The surface this nanobody covered on its target, a cupin domain-containing protein from Halobacteria, was mostly strand. A stretch near the target's C-terminus offered exposed backbone for pairing, with hydrophobic side chains and several charged ones around it.

Target sequence: METIQFDALELDAVEQDDPNAHWLAGFPFSSDRPGETTMESTDYTVVYNELDPGAHIGTHRDGSDELLIVLAGTVEAVVGSETATVDAGTLTVIPADTDHTVRNIGSETARMVGLFGAAPVDSTFESEPTLSDGD

Starting nanobody: EVQLLESGGGEVQPGGSLRLSCAASGFTFSDYYMSWYRQAPGKQREWVSHILNNGFTLYAESVKGRFTISRDNAKNTLYLQMSSLRAEDTAVYYCARLPESGFGRPDVWGQGTLVTVKP

The two are predicted to dock like this:
Amino acid sequence: METIQFDALELDAVEQDDPNAHWLAGFPFSSDRPGETTMESTDYTVVYNELDPGAHIGTHRDGSDELLIVLAGTVEAVVGSETATVDAGTLTVIPADTDHTVRNIGSETARMVGLFGAAPVDSTFESEPTLSDGD
Amino acid sequence: EVQLLESGGGEVQPGGSLRLSCAASGFTFSDYYMSWYRQAPGKQREWVSHILNNGFTLYAESVKGRFTISRDNAKNTLYLQMSSLRAEDTAVYYCARLPESGFGRPDVWGQGTLVTVKP
């Protein structure tokens, strides 16, 4: 049995040209970072995200279906032409190759998990995801 | 000295394929996210793809489904497999290293390799 504490992950800060497009991303299944697992299966990918109030993950689509689970906070998900408000305890299915964005519309940090039935996952973004290092 | 050295560029017909390579030296390759960028004549450099050290890949819309980024950490080499090439893919392609803490503006660039897709 292996357990991973999401708050023990090293998180990448991600930004885009839109100043409201920023989030933190963690990857529990990585051999090079804390929180990795020694499981041999590579049939799935897990991404942990945090969003500050008012921030969003910029529009993108993934090569596999995503099961998006909200652990804390309230977000607005736009998936294709559909929009929904989802809060903690909600699982949302985002079909493969469907443009989507997620925005934190609450007042606390939103915490979410994306589960994909593929490893690795490829994603296509409208705008380049980058890290601002403050230079 | 940290270096990135691209190869594999050349002239190709529309619909053709090329594979670009980028040999990395002077740093621990497996610790870094890597990227391809391109610059067409008279245009600003544009992002093509990122690859994370866990294998997750990100693509610009313009290349989705046609380009595949990959890495071989044992060989310190980054690749870009290009297929279904179009005239608009003509550019100098640059290998780039992202900062150690993940995504960010590249801090090391290669010299570039020219890809020409004939009209």

All structures and changes in binding described here were predicted by computer, with nothing measured in the lab. Residues are numbered sequentially along each chain, not by an antibody scheme.

At the start, the binder's CDR2 paired its backbone with target V121, S123 and F125. Framework residues met target E128 and R61, CDR1 reached target D12, and CDR3 lay against target P129 to L131. Each trial made one or more swaps in the template, meaning the best design so far.

## Trial 1: T57N

With T57N in CDR2, the nanobody was predicted to bind far better. Threonine had made backbone hydrogen bonds to target V121 and S123. Asparagine kept both and added a hydrogen bond to target D122.

The neighbours adjusted too: binder G55 gained a backbone bond to target V121, and binder N54 and F56 settled against target F27 as binder L52 left it. The amide probably helped seat the whole loop along the target strand. This design became the template.

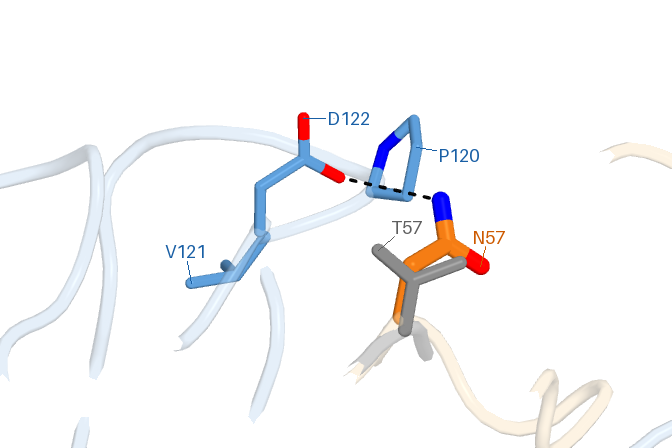
T57N beside target P120, V121 and D122, with the old side chain in gray, the new one in orange and target residues in blue. The close-ups each come from a single predicted structure, whose polar contacts are dashed; a bond that most other predictions lack is treated as absent in the text.

## Trial 2: R105S

The CDR3 swap R105S left the prediction about level. In the template, arginine only grazed target T130, and serine grazed target T130 and S132. There was apparently little to lose by dropping the charge, and the template stayed.

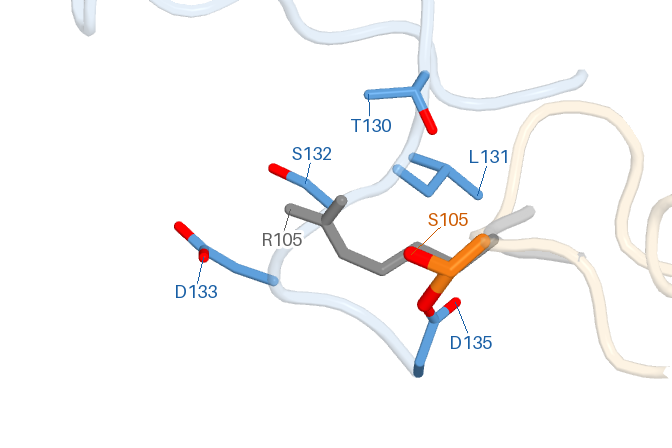
R105S with target T130, L131, S132, D133 and D135.

## Trial 3: Y59F

Y59F, in CDR2, made no real difference to predicted binding and was not kept. Both rings rested on target D122, and both residues bonded through their backbone to target S123 and F125. The tyrosine hydroxyl seemed dispensable.

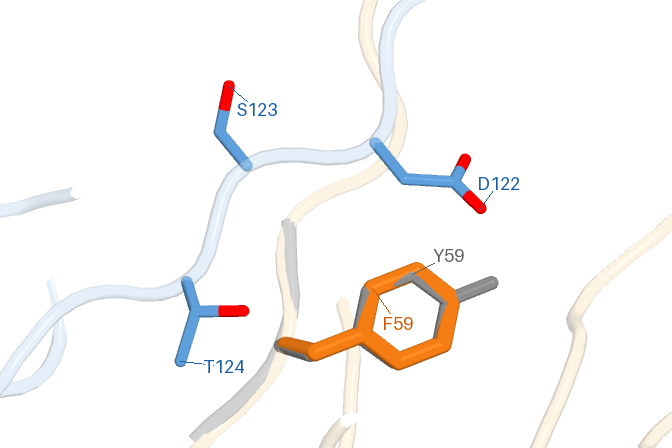
Y59F alongside target D122, S123 and T124.

## Trial 4: S30R

Making S30R in the binder's CDR1 produced a tie in the prediction. Serine had scarcely reached target D32, whereas arginine formed a salt bridge with it. A charge pair at the rim of an interface often earns little, because water already satisfies both partners, and that may have applied here. The template was unchanged.

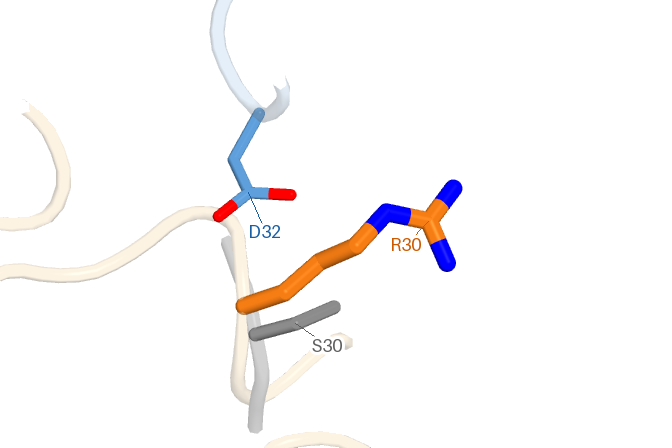
The binder's S30R swap with target D32.

## Trial 5: N53H

N53H, in CDR2, came out behind in the prediction and was dropped. Asparagine had brushed target S30 and D32, and histidine did the same while also brushing target R33. Such faint contacts did not explain the loss.

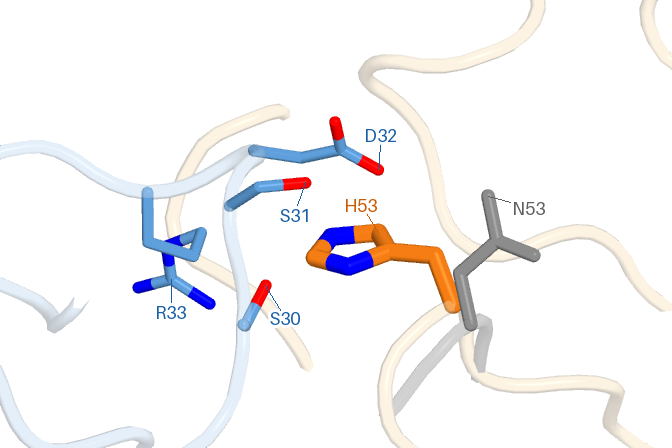
N53H near target S30, S31, D32 and R33.

## Trial 6: N57T, S101G and G102S

Combining N57T in CDR2 with S101G and G102S in CDR3 gave a design predicted to bind far worse. It could not be placed reliably on the target, so its contacts were unknown. In the template, the two CDR3 residues had made only glancing contacts, including with target D12 and R33, while binder N57 bonded to target D122. Undoing trial 1 was the likeliest cause, though the CDR3 swaps may have contributed. None was kept.

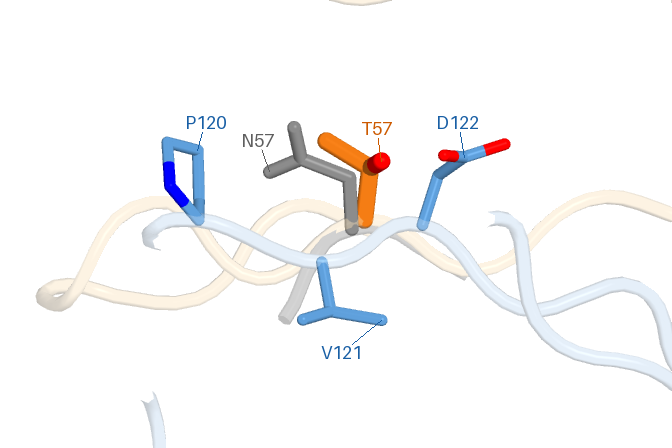
N57T with target P120, V121 and D122.

## Trial 7: H50A

Predicted binding was worse after H50A, at the start of CDR2. Histidine had leaned on target E128 and hydrogen-bonded to the backbone of target P129, but alanine made no lasting contact. Binder W47 also lost its contact with target F125, as did binder E61 with target T124. The histidine seemed both to grip the target and to steady the framework against it, and it stayed in the template.

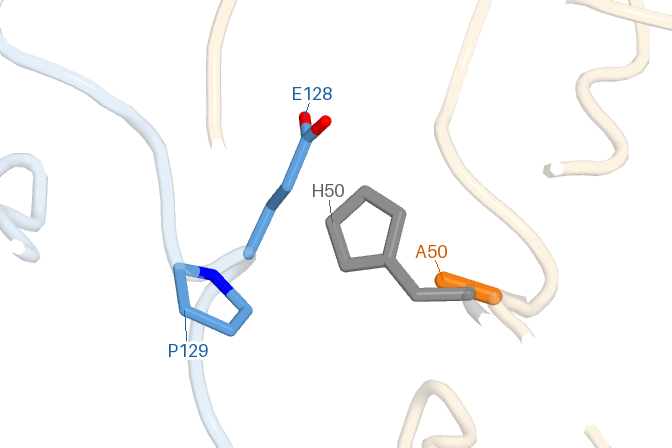
H50A next to target E128 and P129.

## Trial 8: F56R

The CDR2 swap F56R fell far behind in the prediction. Phenylalanine had nestled among target F27, T45, V47, F116 and V121, and with arginine no dependable complex emerged. This largely nonpolar pocket probably could not compensate for burying a charge. The swap was discarded.

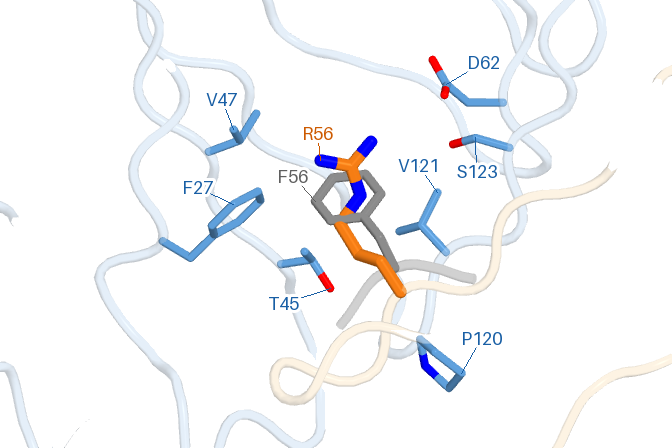
F56R, laid onto the earlier design's pose, with target residues including F27, T45, V47 and V121.

## Trial 9: Y33H

With Y33H in CDR1, the design was predicted to bind about as well as the template. Tyrosine had hydrogen-bonded to target D12 and R33, while histidine held no consistent contact. Those bonds apparently added little overall, but with no gain from the swap, tyrosine remained.

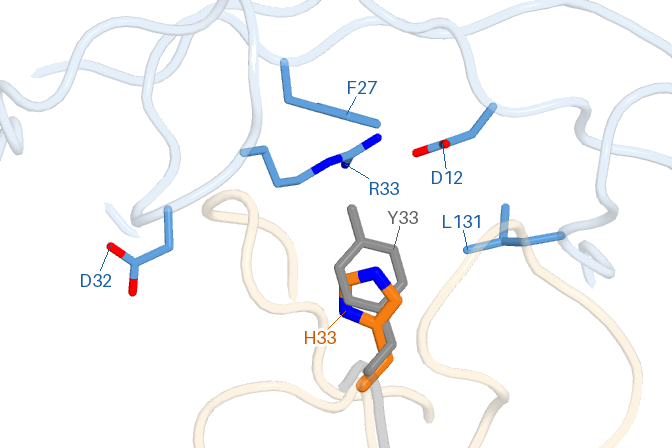
Y33H with target D12, F27, D32, R33 and L131.

## Trial 10: F56Y, S101N and G104T

F56Y in CDR2, together with S101N and G104T in CDR3, was predicted to bind worse. Tyrosine occupied the same target pocket as phenylalanine. Binder position 101 lost its faint contacts, and position 104 shifted its light touch from target T130 and L131 to L131 and S132. A hydroxyl may have been costly in the pocket, or the loop may have needed its flexible glycine, but the trial could not separate these ideas. The template stood.

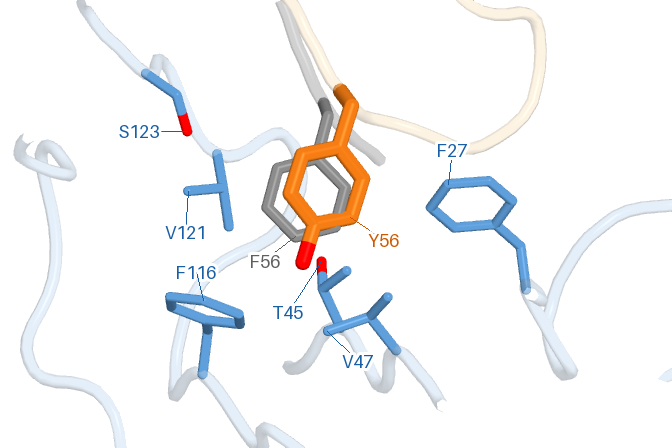
F56Y among target F27, T45, V47, F116, V121 and S123.

## Trial 11: N53T

N53T, in CDR2, came out even in the prediction and was not adopted. Threonine kept a slight contact with target S30 and lost the one with target D32. The asparagine amide did not appear to be needed here.

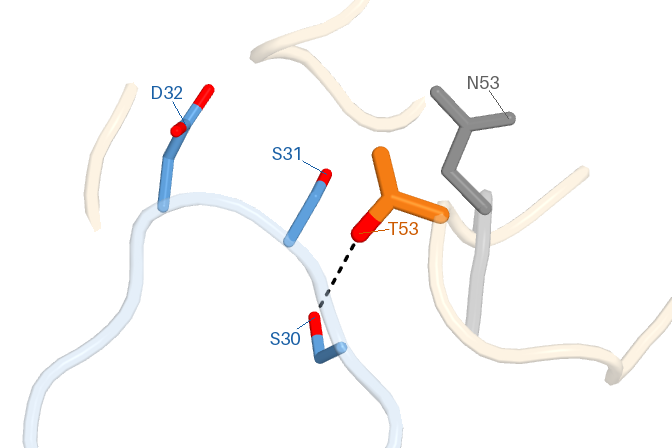
N53T beside target S30, S31 and D32.

## Trial 12: L52R

Putting L52R into CDR2 made predicted binding far worse. Leucine had no stable target contact in this template. Arginine found a salt bridge to target D32, but also brought its positive charge close to target R33.

Meanwhile, binder Y37, W47 and E61 lost their packing against target E128, F125 and T124, respectively. Accommodating the long, charged side chain may have shifted the framework, at a cost that one salt bridge could not repay. Leucine stayed.

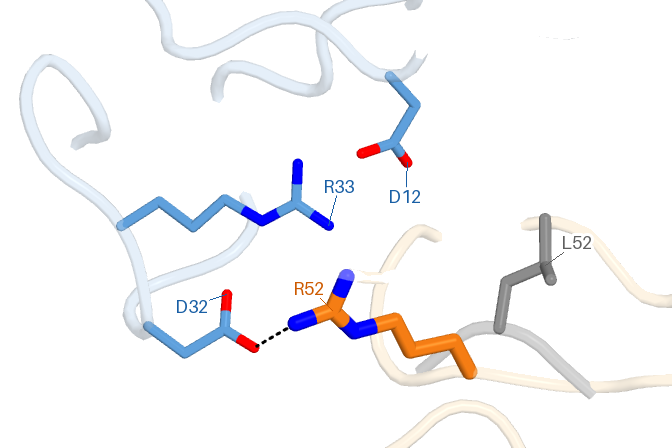
L52R with target D12, D32 and R33.

## Trial 13: N53I, N54H and L58F

The CDR2 swaps N53I, N54H and L58F together came out ahead in the prediction. Isoleucine at 53 only skimmed target D32. Histidine at 54 kept the contact with target F27 and added target R33, while phenylalanine at 58 kept target F125 and P129 and added target S123.

The two rings plausibly covered more of the surface than the side chains they replaced, although no single swap could be credited. All three entered the template.

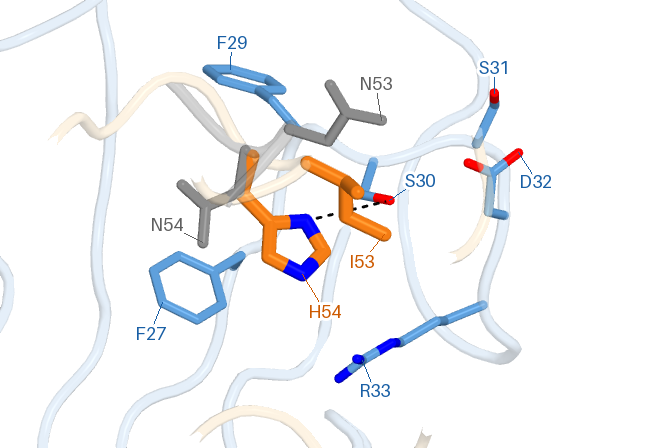
N54H and N53I with target F27 and F29 through R33.

## Trial 14: L52I, G55T and Y59D

A design carrying L52I, G55T and Y59D, all in CDR2, landed far behind in the prediction. It had no trustworthy placement on the target. In the template, binder L52 had touched target F27, G55 had paired with the backbone of target V121, and Y59 had rested on target D122.

Threonine may have strained a turn that suited glycine, and aspartate at 59 would have put one negative charge beside another. Neither idea was tested alone, and all three swaps were dropped.

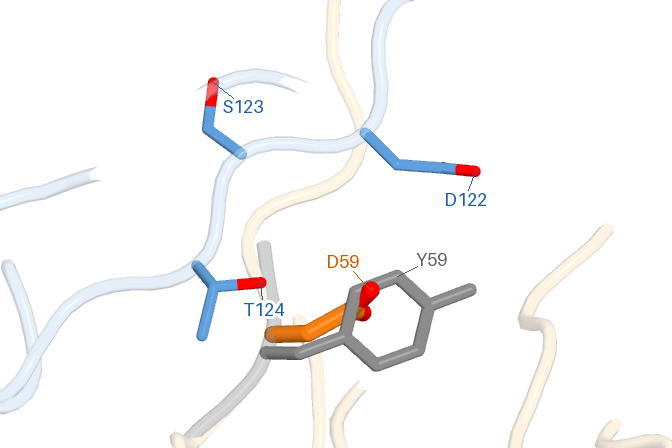
Y59D alongside target D122, S123 and T124.

## Trial 15: R105L

Predicted binding held steady with R105L in CDR3. Neither arginine nor leucine kept a contact with the target. Taken with the serine in trial 2, this suggested a position indifferent to charge and size, and the template was left alone.

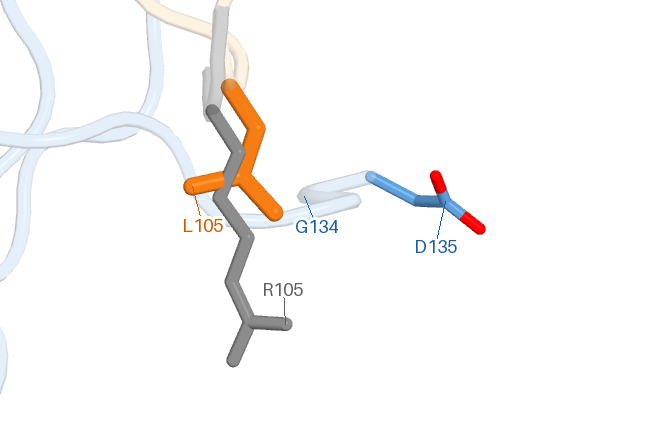
R105L near target G134 and D135.

## Trial 16: F103S

The CDR3 swap F103S was predicted to bind better. Phenylalanine had lain against target V14, T130 and L131 and shared a backbone hydrogen bond with L131. Serine merely brushed target T130 and S132.

However, binder L52 and F58 now both reached target L131. One reading is that the bulky ring had been competing with CDR2 for this leucine, so removing it allowed a better fit elsewhere. F103S was carried forward into the template.

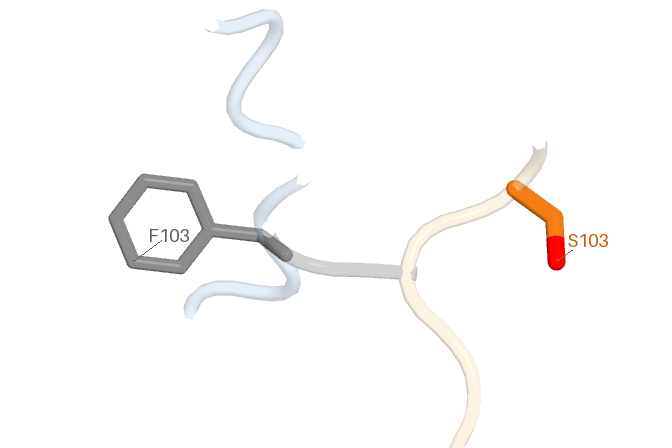
F103S, with the old binder laid onto the new pose and no target residue near enough to draw.

## Trial 17: H54W, N57V and S103Q

H54W and N57V in CDR2, plus S103Q in CDR3, left the design far behind in the prediction. Histidine had packed against target F27 and made a backbone hydrogen bond to target S30, whereas tryptophan hardly met F27. Valine preserved the strand pairing but lost the bond to target D122, and glutamine, like serine, made only passing contacts.

The CDR2 losses looked the likelier cause, in line with trial 1, though the effects could not be separated. The template did not change.

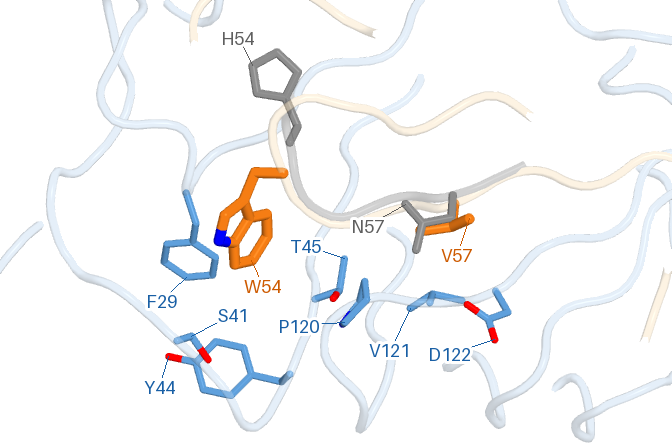
H54W and N57V with target residues including F29, T45, V121 and D122.

## Trial 18: F56N, Y59H and E100R

With F56N and Y59H in CDR2 and E100R in CDR3, the nanobody was predicted to bind far worse. Each new residue gained a hydrogen bond: N56 to the backbone of target V121, H59 to target D122, and R100, backbone to backbone, with target D133. Binder Y33 and H54 also gained bonds, to target R33 and S30 respectively.

Against that, position 56 no longer filled its pocket, binder L52 and H54 came away from target L131 and F27, and binder G55 lost its backbone bond to target V121. The added polar contacts apparently could not replace the hydrophobic packing, and the swaps were set aside.

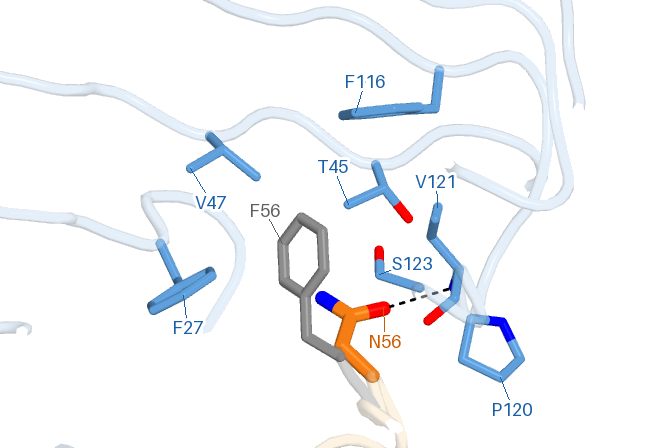
F56N among target residues including F27, T45, V47, F116 and V121.

## What this target wants

The best design was the template from trial 16, carrying N53I, N54H, T57N, L58F and F103S. It was predicted to bind far better than the start, and its interface was modelled with confidence.

Final nanobody: EVQLLESGGGEVQPGGSLRLSCAASGFTFSDYYMSWYRQAPGKQREWVSHILIHGFNFYAESVKGRFTISRDNAKNTLYLQMSSLRAEDTAVYYCARLPESGSGRPDVWGQGTLVTVKP

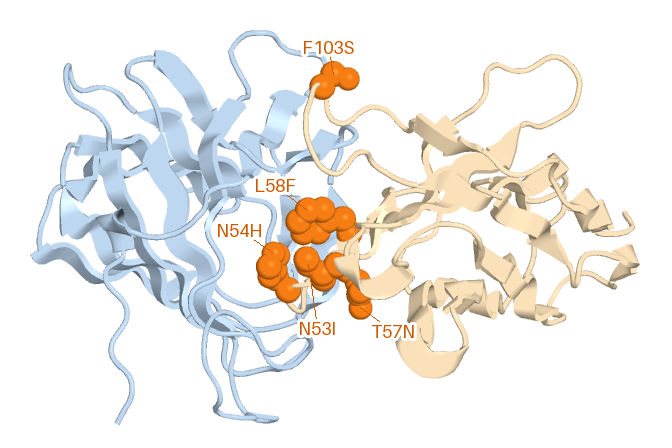
The final complex, with the target in pale blue, the binder in pale orange and side chains that differ from the start as orange spheres.

The predictions favored an interface carried by CDR2, with the backbone of binder positions 55, 57 and 59 paired to target V121, S123 and F125. Along that stretch they preferred phenylalanine at 56 for the nonpolar pocket and asparagine at 57 to reach target D122, while either tyrosine or phenylalanine served at 59. Histidine at binder position 50 held target E128 and P129, flanked by framework Y37 and W47. Rings at binder positions 54 and 58 were favored as a set with isoleucine at 53, and a small serine was preferred to phenylalanine at 103.

The predictions argued against arginine at binder positions 52 or 56, alanine at 50, histidine at 53 and threonine at 57. The swaps tried alone at binder positions 30, 33 and 105 hardly mattered. Overall, they favored keeping the strand pairing and its surrounding hydrophobic packing intact over collecting extra salt bridges.